# A nanobody against a DUF7668 domain: swaps at the interface

The target is a DUF7668 domain-containing protein from Gammaproteobacteria: MSQNIVAVEDEHASHPIATDWRPMLAEVVERFVKGDFNLSNPVSGVLPVETDVARHNKDYVTSYGQPLASLSNEVWNSSCAQWMGTHWDIIIDLCTATDGISDLVLTGKVVNINGKAMFTVGLIYVP

The starting nanobody is: DVQLQASGGGSVQAGGSLRLSCVASQNISGAEALGWYRQVPGSQRERVALIIGDRTFYAGSVEGRFTISRDNAKNSIYLQMNNLKPEDSAVYYCRAHIGDIYWGQGTQVTVSS

## The site

Residues are numbered sequentially along each chain, without an antibody numbering scheme. The binder's CDR2 lies against target strands carrying Cys80, Gln82, Asp89 and Ile91. All three CDRs touch the target's Pro127, the last residue of the sequence shown, while the framework reaches target His15, Asn77, Ser78 and Asp93.

All structures and binding effects here come from computer models, not measurements. Each round makes swaps in the binder and compares the result with the current lead, the best design so far.

## CDR2 and its neighbours

What happens with Arg55Met and Thr56Ser? Arg55 packs against target Met84 and Asp89 and forms a salt bridge with the latter, while Thr56 only brushes target His12, Ser14 and Gln82.

The modelled interface deteriorates, so the starting design stays. Met55 keeps the packing but has no charge for the salt bridge. Ser56 gains a backbone hydrogen bond to target Ser14, but binder Glu63 loses hold of target His15. Either loss could contribute.

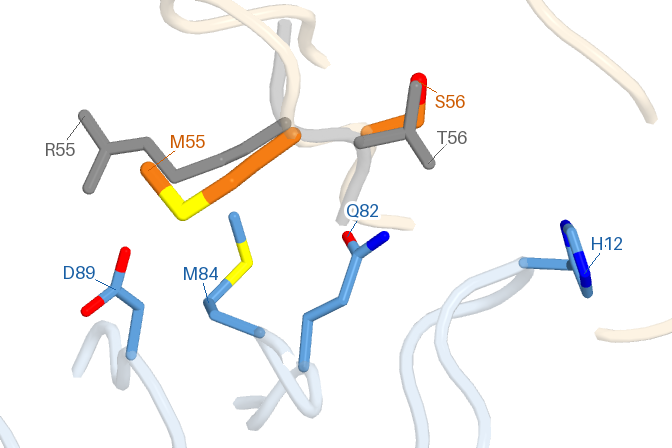
Arg55Met and Thr56Ser near target His12, Gln82, Met84 and Asp89, with old side chains gray, new ones orange and target residues blue. Throughout, dashed lines are the polar contacts of just the one model drawn; some don't hold up in repeat predictions, and the text doesn't count them.

How do Leu50Tyr and Ala59Val fare? Leu50 rests against target Pro127, and Ala59 lightly touches target Asn77 and Ser78.

This pair is predicted to be highly deleterious and is dropped. The model finds no reliable binding arrangement. Both swaps add bulk, so crowding is plausible at either position.

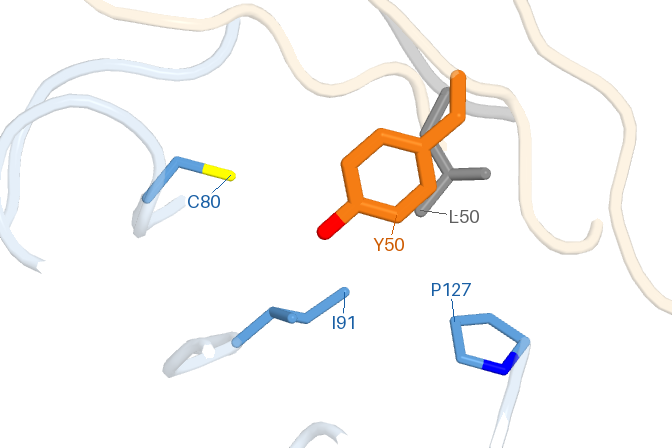
Leu50Tyr with target Cys80, Ile91 and Pro127.

What about Leu50Ile with Thr56Ala? Again, Leu50 meets target Pro127, and Thr56 has only glancing contacts.

The variant is expected to be a stronger binder, and both swaps enter the current lead. Ile50 still packs against Pro127, now joined by binder Ile52, while Ala56 grazes target Ser14 and Gln82. Binder His97 loses its hydrogen bond to the backbone of target Val126. A snugger hydrophobic seat for the proline may explain the gain, though neither swap can be credited alone.

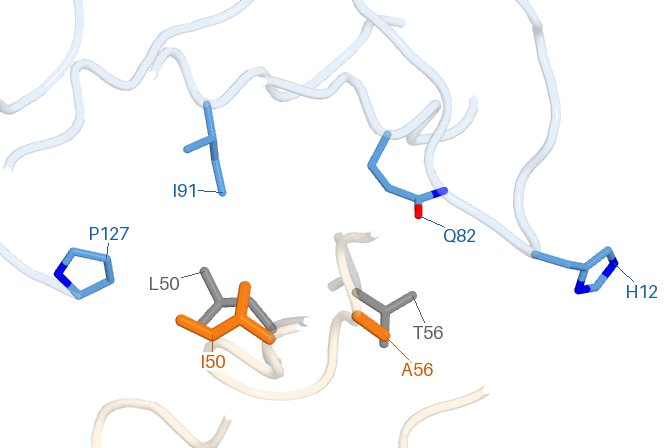
Leu50Ile and Thr56Ala with target His12, Gln82, Ile91 and Pro127.

What follows from Ile52Phe and Ile101Arg? Ile52 sits against target Pro127, and the binder's Ile101, in CDR3, hardly touches target Val126.

Together they are predicted to impair binding severely, and neither is kept. Phe52 packs against target Ile91, Thr107 and Tyr125 instead of Pro127. Arg101 hydrogen-bonds to target Tyr60 and the backbone of Val126, and also packs against that valine. Meanwhile, binder His97 loses its hydrogen bond to Pro127. The new contacts apparently cannot make up for a looser grip on the proline.

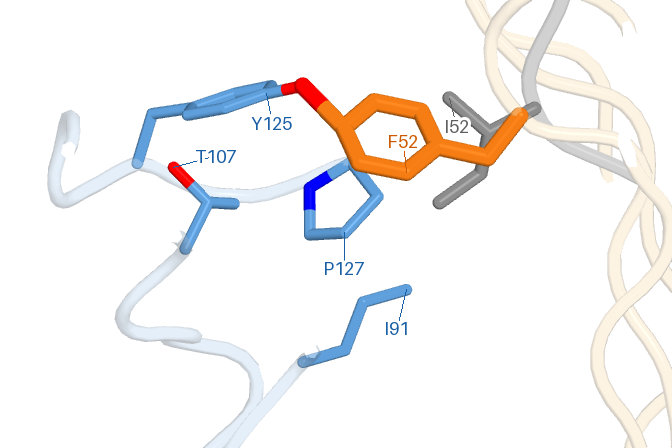
Ile52Phe among target Ile91, Thr107, Tyr125 and Pro127.

## The aromatic residues and arginines of CDR2 and CDR3

What do Tyr58Phe and Arg95Glu do? Tyr58 uses its backbone to hydrogen-bond to target Ser14, and Arg95, in CDR3, hydrogen-bonds to the backbone of target Pro127.

The modelled interface deteriorates sharply, with no dependable placement of the binder, and the current lead stands. Glutamate reverses the charge at 95 and cannot donate a hydrogen bond to a backbone oxygen. That is a likely cause, although losing the tyrosine hydroxyl may also matter.

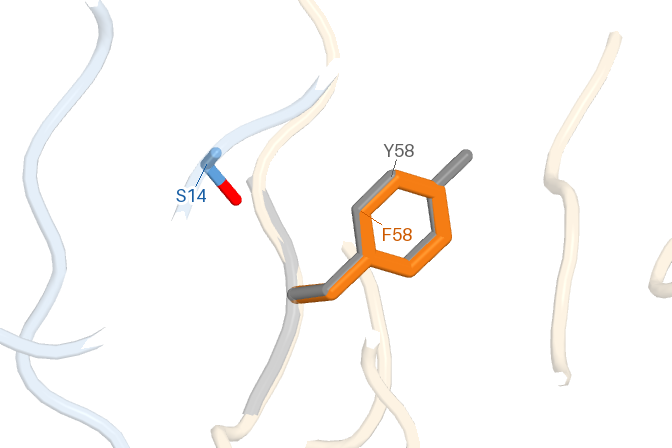
Tyr58Phe beside target Ser14, with the variant laid onto the earlier design's pose.

Where do Phe57Arg and Arg95Met lead? Phe57 lies across target Cys80, Gln82 and Ile91, while Arg95 bonds to the backbone of target Pro127.

A much weaker binder is expected, and the swaps are discarded. No trustworthy complex emerges. Arginine puts a flexible, charged chain on a largely nonpolar patch, and methionine lacks arginine's hydrogen-bond donors, so either could be responsible.

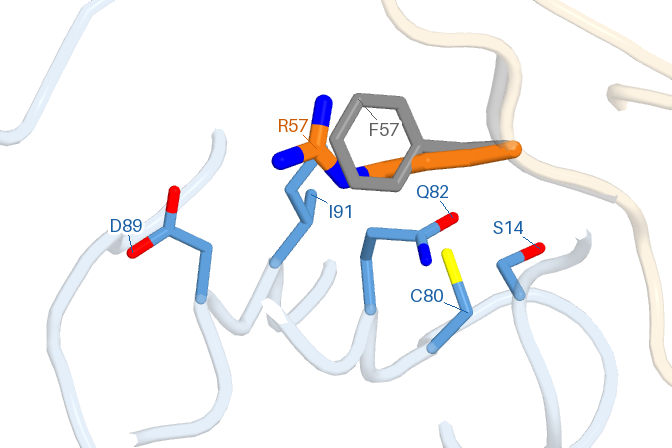
Phe57Arg with target Ser14, Cys80, Gln82, Asp89 and Ile91, the variant overlaid on the earlier design's pose.

How does the binder respond to Arg55Val and Phe57Ile? Arg55 touches target Met84 and pairs with Asp89, and Phe57 covers target Cys80, Gln82 and Ile91.

The pair is predicted to be strongly deleterious and is set aside. The binder's position becomes uncertain. Both replacements are hydrophobic, but valine cannot form a salt bridge, and isoleucine probably covers the strands less well than a flat ring.

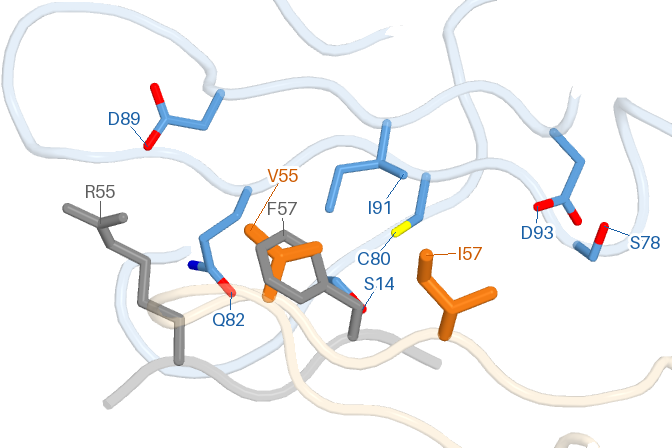
Phe57Ile and Arg55Val with target residues including Cys80, Gln82, Asp89 and Ile91.

## Around the target's Pro127

What comes of Ala33Ile and Tyr58Met? Ala33, in CDR1, packs against target Pro127, and Tyr58 makes its backbone bond to target Ser14.

Binding is predicted to suffer greatly, so neither swap carries forward. The model cannot settle on a complex. Isoleucine may be too large for the space beside the proline, while methionine removes a ring that may support CDR2.

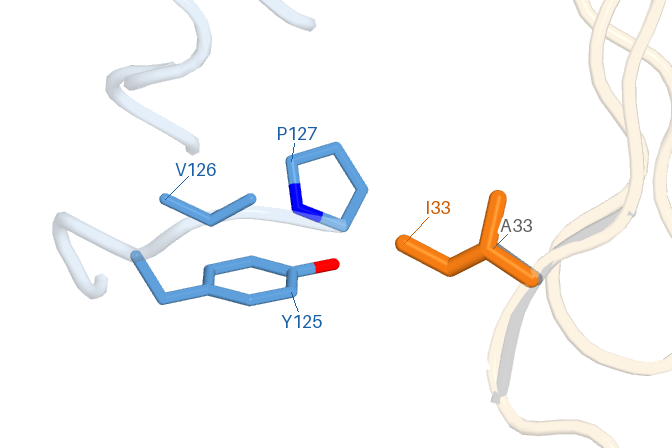
Ala33Ile near target Tyr125, Val126 and Pro127, with the variant placed on the earlier design's pose.

And Ala33Met with Phe57Ser? The alanine's methyl group meets target Pro127, and the phenylalanine ring meets target Cys80, Gln82 and Ile91.

The modelled interface deteriorates badly, leaving the current lead in place. No convincing arrangement is found. Methionine could crowd the proline, and the small, polar serine would leave much of the strand patch uncovered.

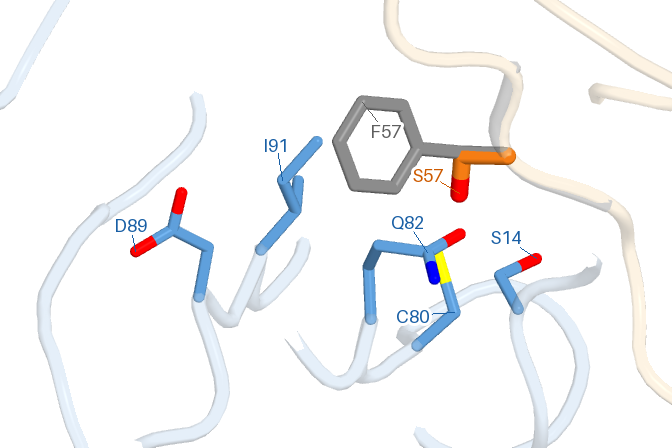
Phe57Ser with target Ser14, Cys80, Gln82, Asp89 and Ile91, the variant superposed on the earlier design's pose.

What is the effect of Ala33Val and Ile50Leu? Both original side chains pack against target Pro127.

This variant is expected to be a far weaker binder and is not retained. Its placement on the target is unreliable. Leu50 is compatible with a modelled complex in the starting design, so suspicion falls mainly on Val33, whose branches may not fit. The combination could also be at fault.

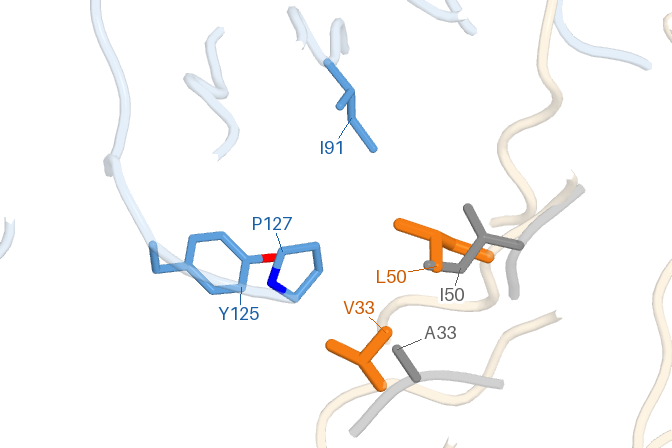
Ala33Val and Ile50Leu with target Ile91, Tyr125 and Pro127.

How do Ile52Val and Asp100Gly play out? Ile52 packs against target Pro127, whereas Asp100, in CDR3, has no consistent contact with the target.

They are predicted to impair binding greatly, and both are dropped. Val52 only skims target Tyr125 and Pro127, and Gly100 makes no lasting contact. Binder His97 regains its bond to target Val126, but framework Gln44 stops packing against the target's Ile101. Valine may be too short to hold the proline, and glycine may loosen CDR3.

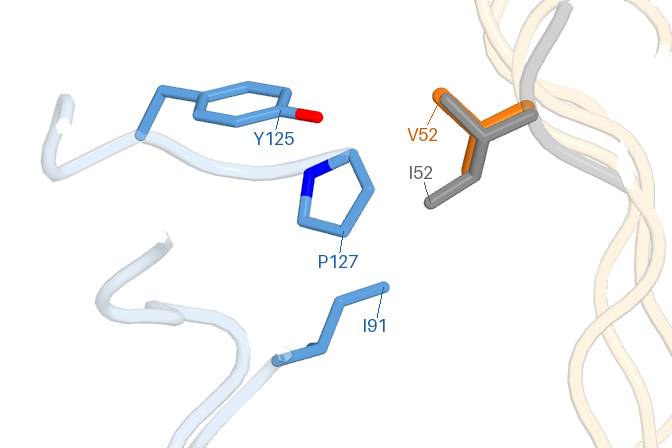
Ile52Val with target Ile91, Tyr125 and Pro127.

## The target's strand face

What happens with Glu32Asp and Phe57Trp? Glu32, in CDR1, makes no steady contact with the target, and Phe57 lies on target Cys80, Gln82 and Ile91.

The pair is predicted to be beneficial, and both swaps join the current lead. Trp57 keeps the phenylalanine's contacts and extends to target Ala81 and Asp89. Binder His97 recovers its hydrogen bond to the backbone of target Val126. Since Asp32 also stays clear of the target, the broader ring is the likelier source of the gain, though an indirect effect from CDR1 remains possible.

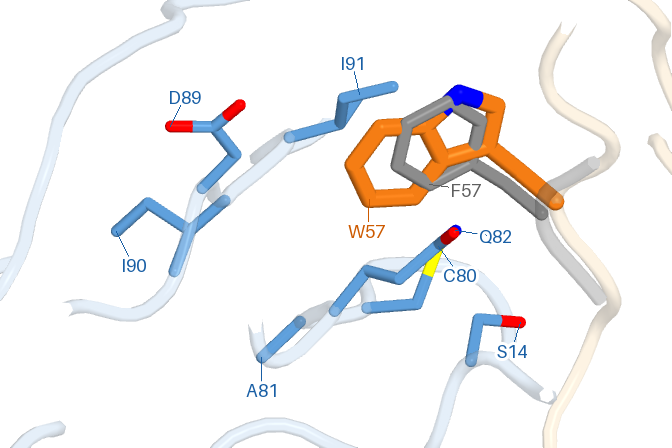
Phe57Trp with target residues including Cys80, Ala81, Gln82, Asp89 and Ile91.

What about Arg55Pro and Tyr58Phe? Arg55 contacts target Met84 and Asp89, and the backbone of Tyr58 bonds to target Ser14.

The modelled interface deteriorates greatly, and the current lead is unchanged. Phe58 preserves the backbone bond, but Pro55 merely brushes target Gln82, and binder His97 loses its bond to target Val126. The missing salt bridge and packing at 55 probably matter most, and proline may also distort the loop.

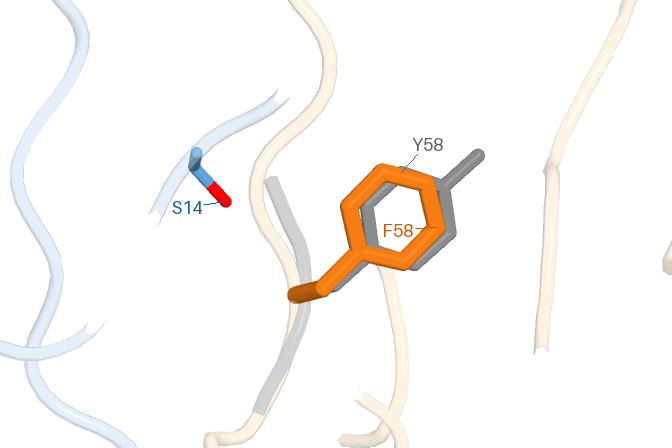
Tyr58Phe next to target Ser14.

How do Ala56Thr and Trp57Tyr compare with the current lead? In that design, Ala56 makes a backbone hydrogen bond to target Gln82, and Trp57 spans target Cys80, Ala81, Gln82, Asp89 and Ile91.

A weaker binder is expected, so Ala56 and Trp57 stay. Thr56 lacks the backbone bond and only grazes target Ser14 and Gln82. Tyr57 packs against just Cys80 and Ile91. An aromatic ring still seems to suit this patch, but the smaller one covers less of it.

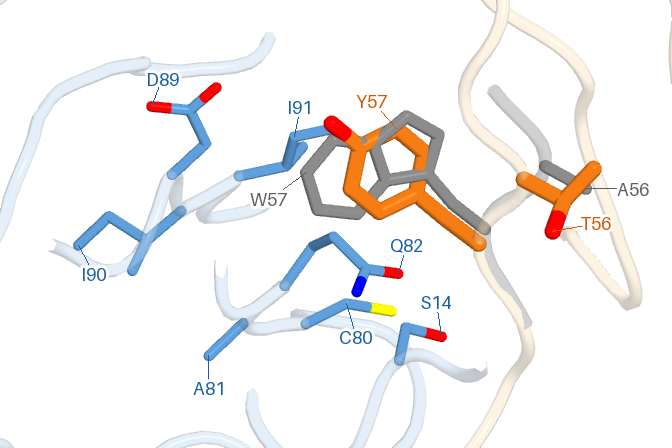
Trp57Tyr and Ala56Thr with target residues including Ser14, Cys80, Gln82, Asp89 and Ile91.

## Beside the target's Met84 and Asp89

What do Arg55Tyr and Ile101Leu bring? Arg55 packs against target Met84 and forms the salt bridge to Asp89, while the binder's Ile101 scarcely reaches target Val126.

The swaps are predicted to be highly deleterious and are left behind. The model offers no reliable complex. Tyrosine can pack and hydrogen-bond but has no positive charge, which seems a likelier cause than the conservative swap in CDR3.

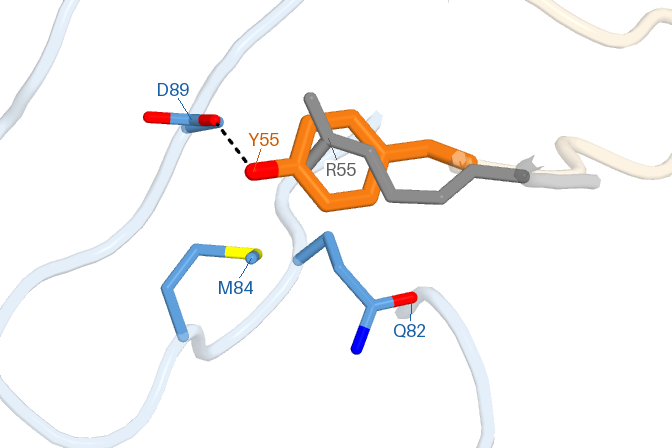
Arg55Tyr with target Gln82, Met84 and Asp89.

What results from Arg55Ser and Ile101Thr? Arg55 reaches target Met84 and Asp89, and binder Ile101 has only a faint contact with target Val126.

This pair is predicted to impair binding severely and is not adopted. The binder has no well-defined position. Serine offers neither arginine's reach nor its charge, and a more polar residue at 101 could add to the loss.

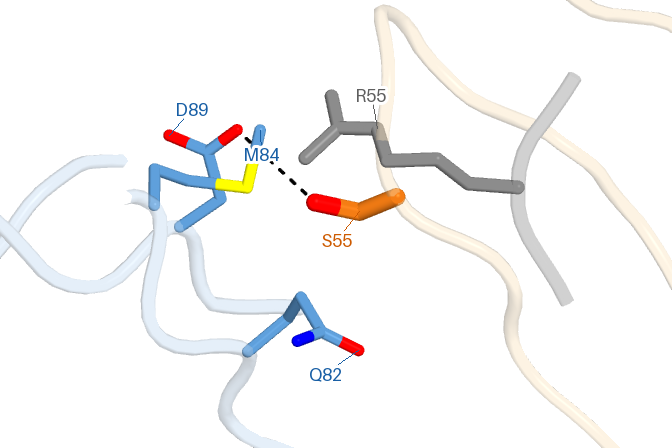
Arg55Ser with target Gln82, Met84 and Asp89.

How do Ala33Val and Arg55Thr fare together? Ala33 sits against target Pro127, and Arg55 pairs with target Asp89 beside Met84.

The variant is expected to be a much weaker binder, and the current lead holds. No credible arrangement appears. Valine may crowd the proline, and threonine cannot make the salt bridge, but their effects cannot be separated.

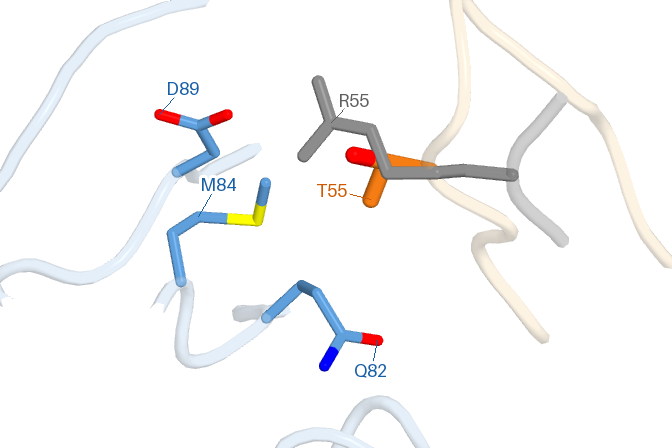
Arg55Thr with target Gln82, Met84 and Asp89.

## The whole complex

The best design overall carries Glu32Asp, Leu50Ile, Thr56Ala and Phe57Trp: DVQLQASGGGSVQAGGSLRLSCVASQNISGADALGWYRQVPGSQRERVAIIIGDRAWYAGSVEGRFTISRDNAKNSIYLQMNNLKPEDSAVYYCRAHIGDIYWGQGTQVTVSS

It is expected to be a much stronger binder than the starting nanobody, and its interface is modelled with confidence.

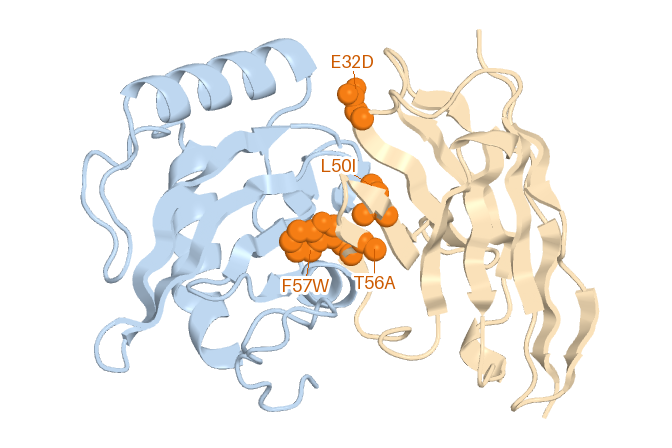
The whole final complex, with the target pale blue, the binder pale orange and the side chains that differ from the start as orange spheres.

## What this target wants

Because the swaps come in pairs, preferences at single positions are inferences. On the target's strands, the predictions favor a broad aromatic side chain at binder position 57, with tryptophan in the best design. Beside it they favor alanine at 56, whose backbone bonds to target Gln82, and arginine at 55 to pair with target Asp89. Every variant that replaces Arg55 is predicted to bind less well.

Around target Pro127, they favor a close hydrophobic fit from binder Ala33, Ile50 and Ile52, with Arg95 and His97 hydrogen-bonding to the target's backbone. The best design also keeps Tyr58 against target Ser14 and a set of framework contacts: Gln44 with target Asp99 and Ile101, Arg47 with target Ser78 and Asp93, Gly60 with target Asn77, and Glu63 with target His15.

In the binder, the predictions argue against extra bulk at 33 or 50, a larger or smaller side chain at 52, a nonaromatic residue at 57, and giving up the arginine at 55 or 95.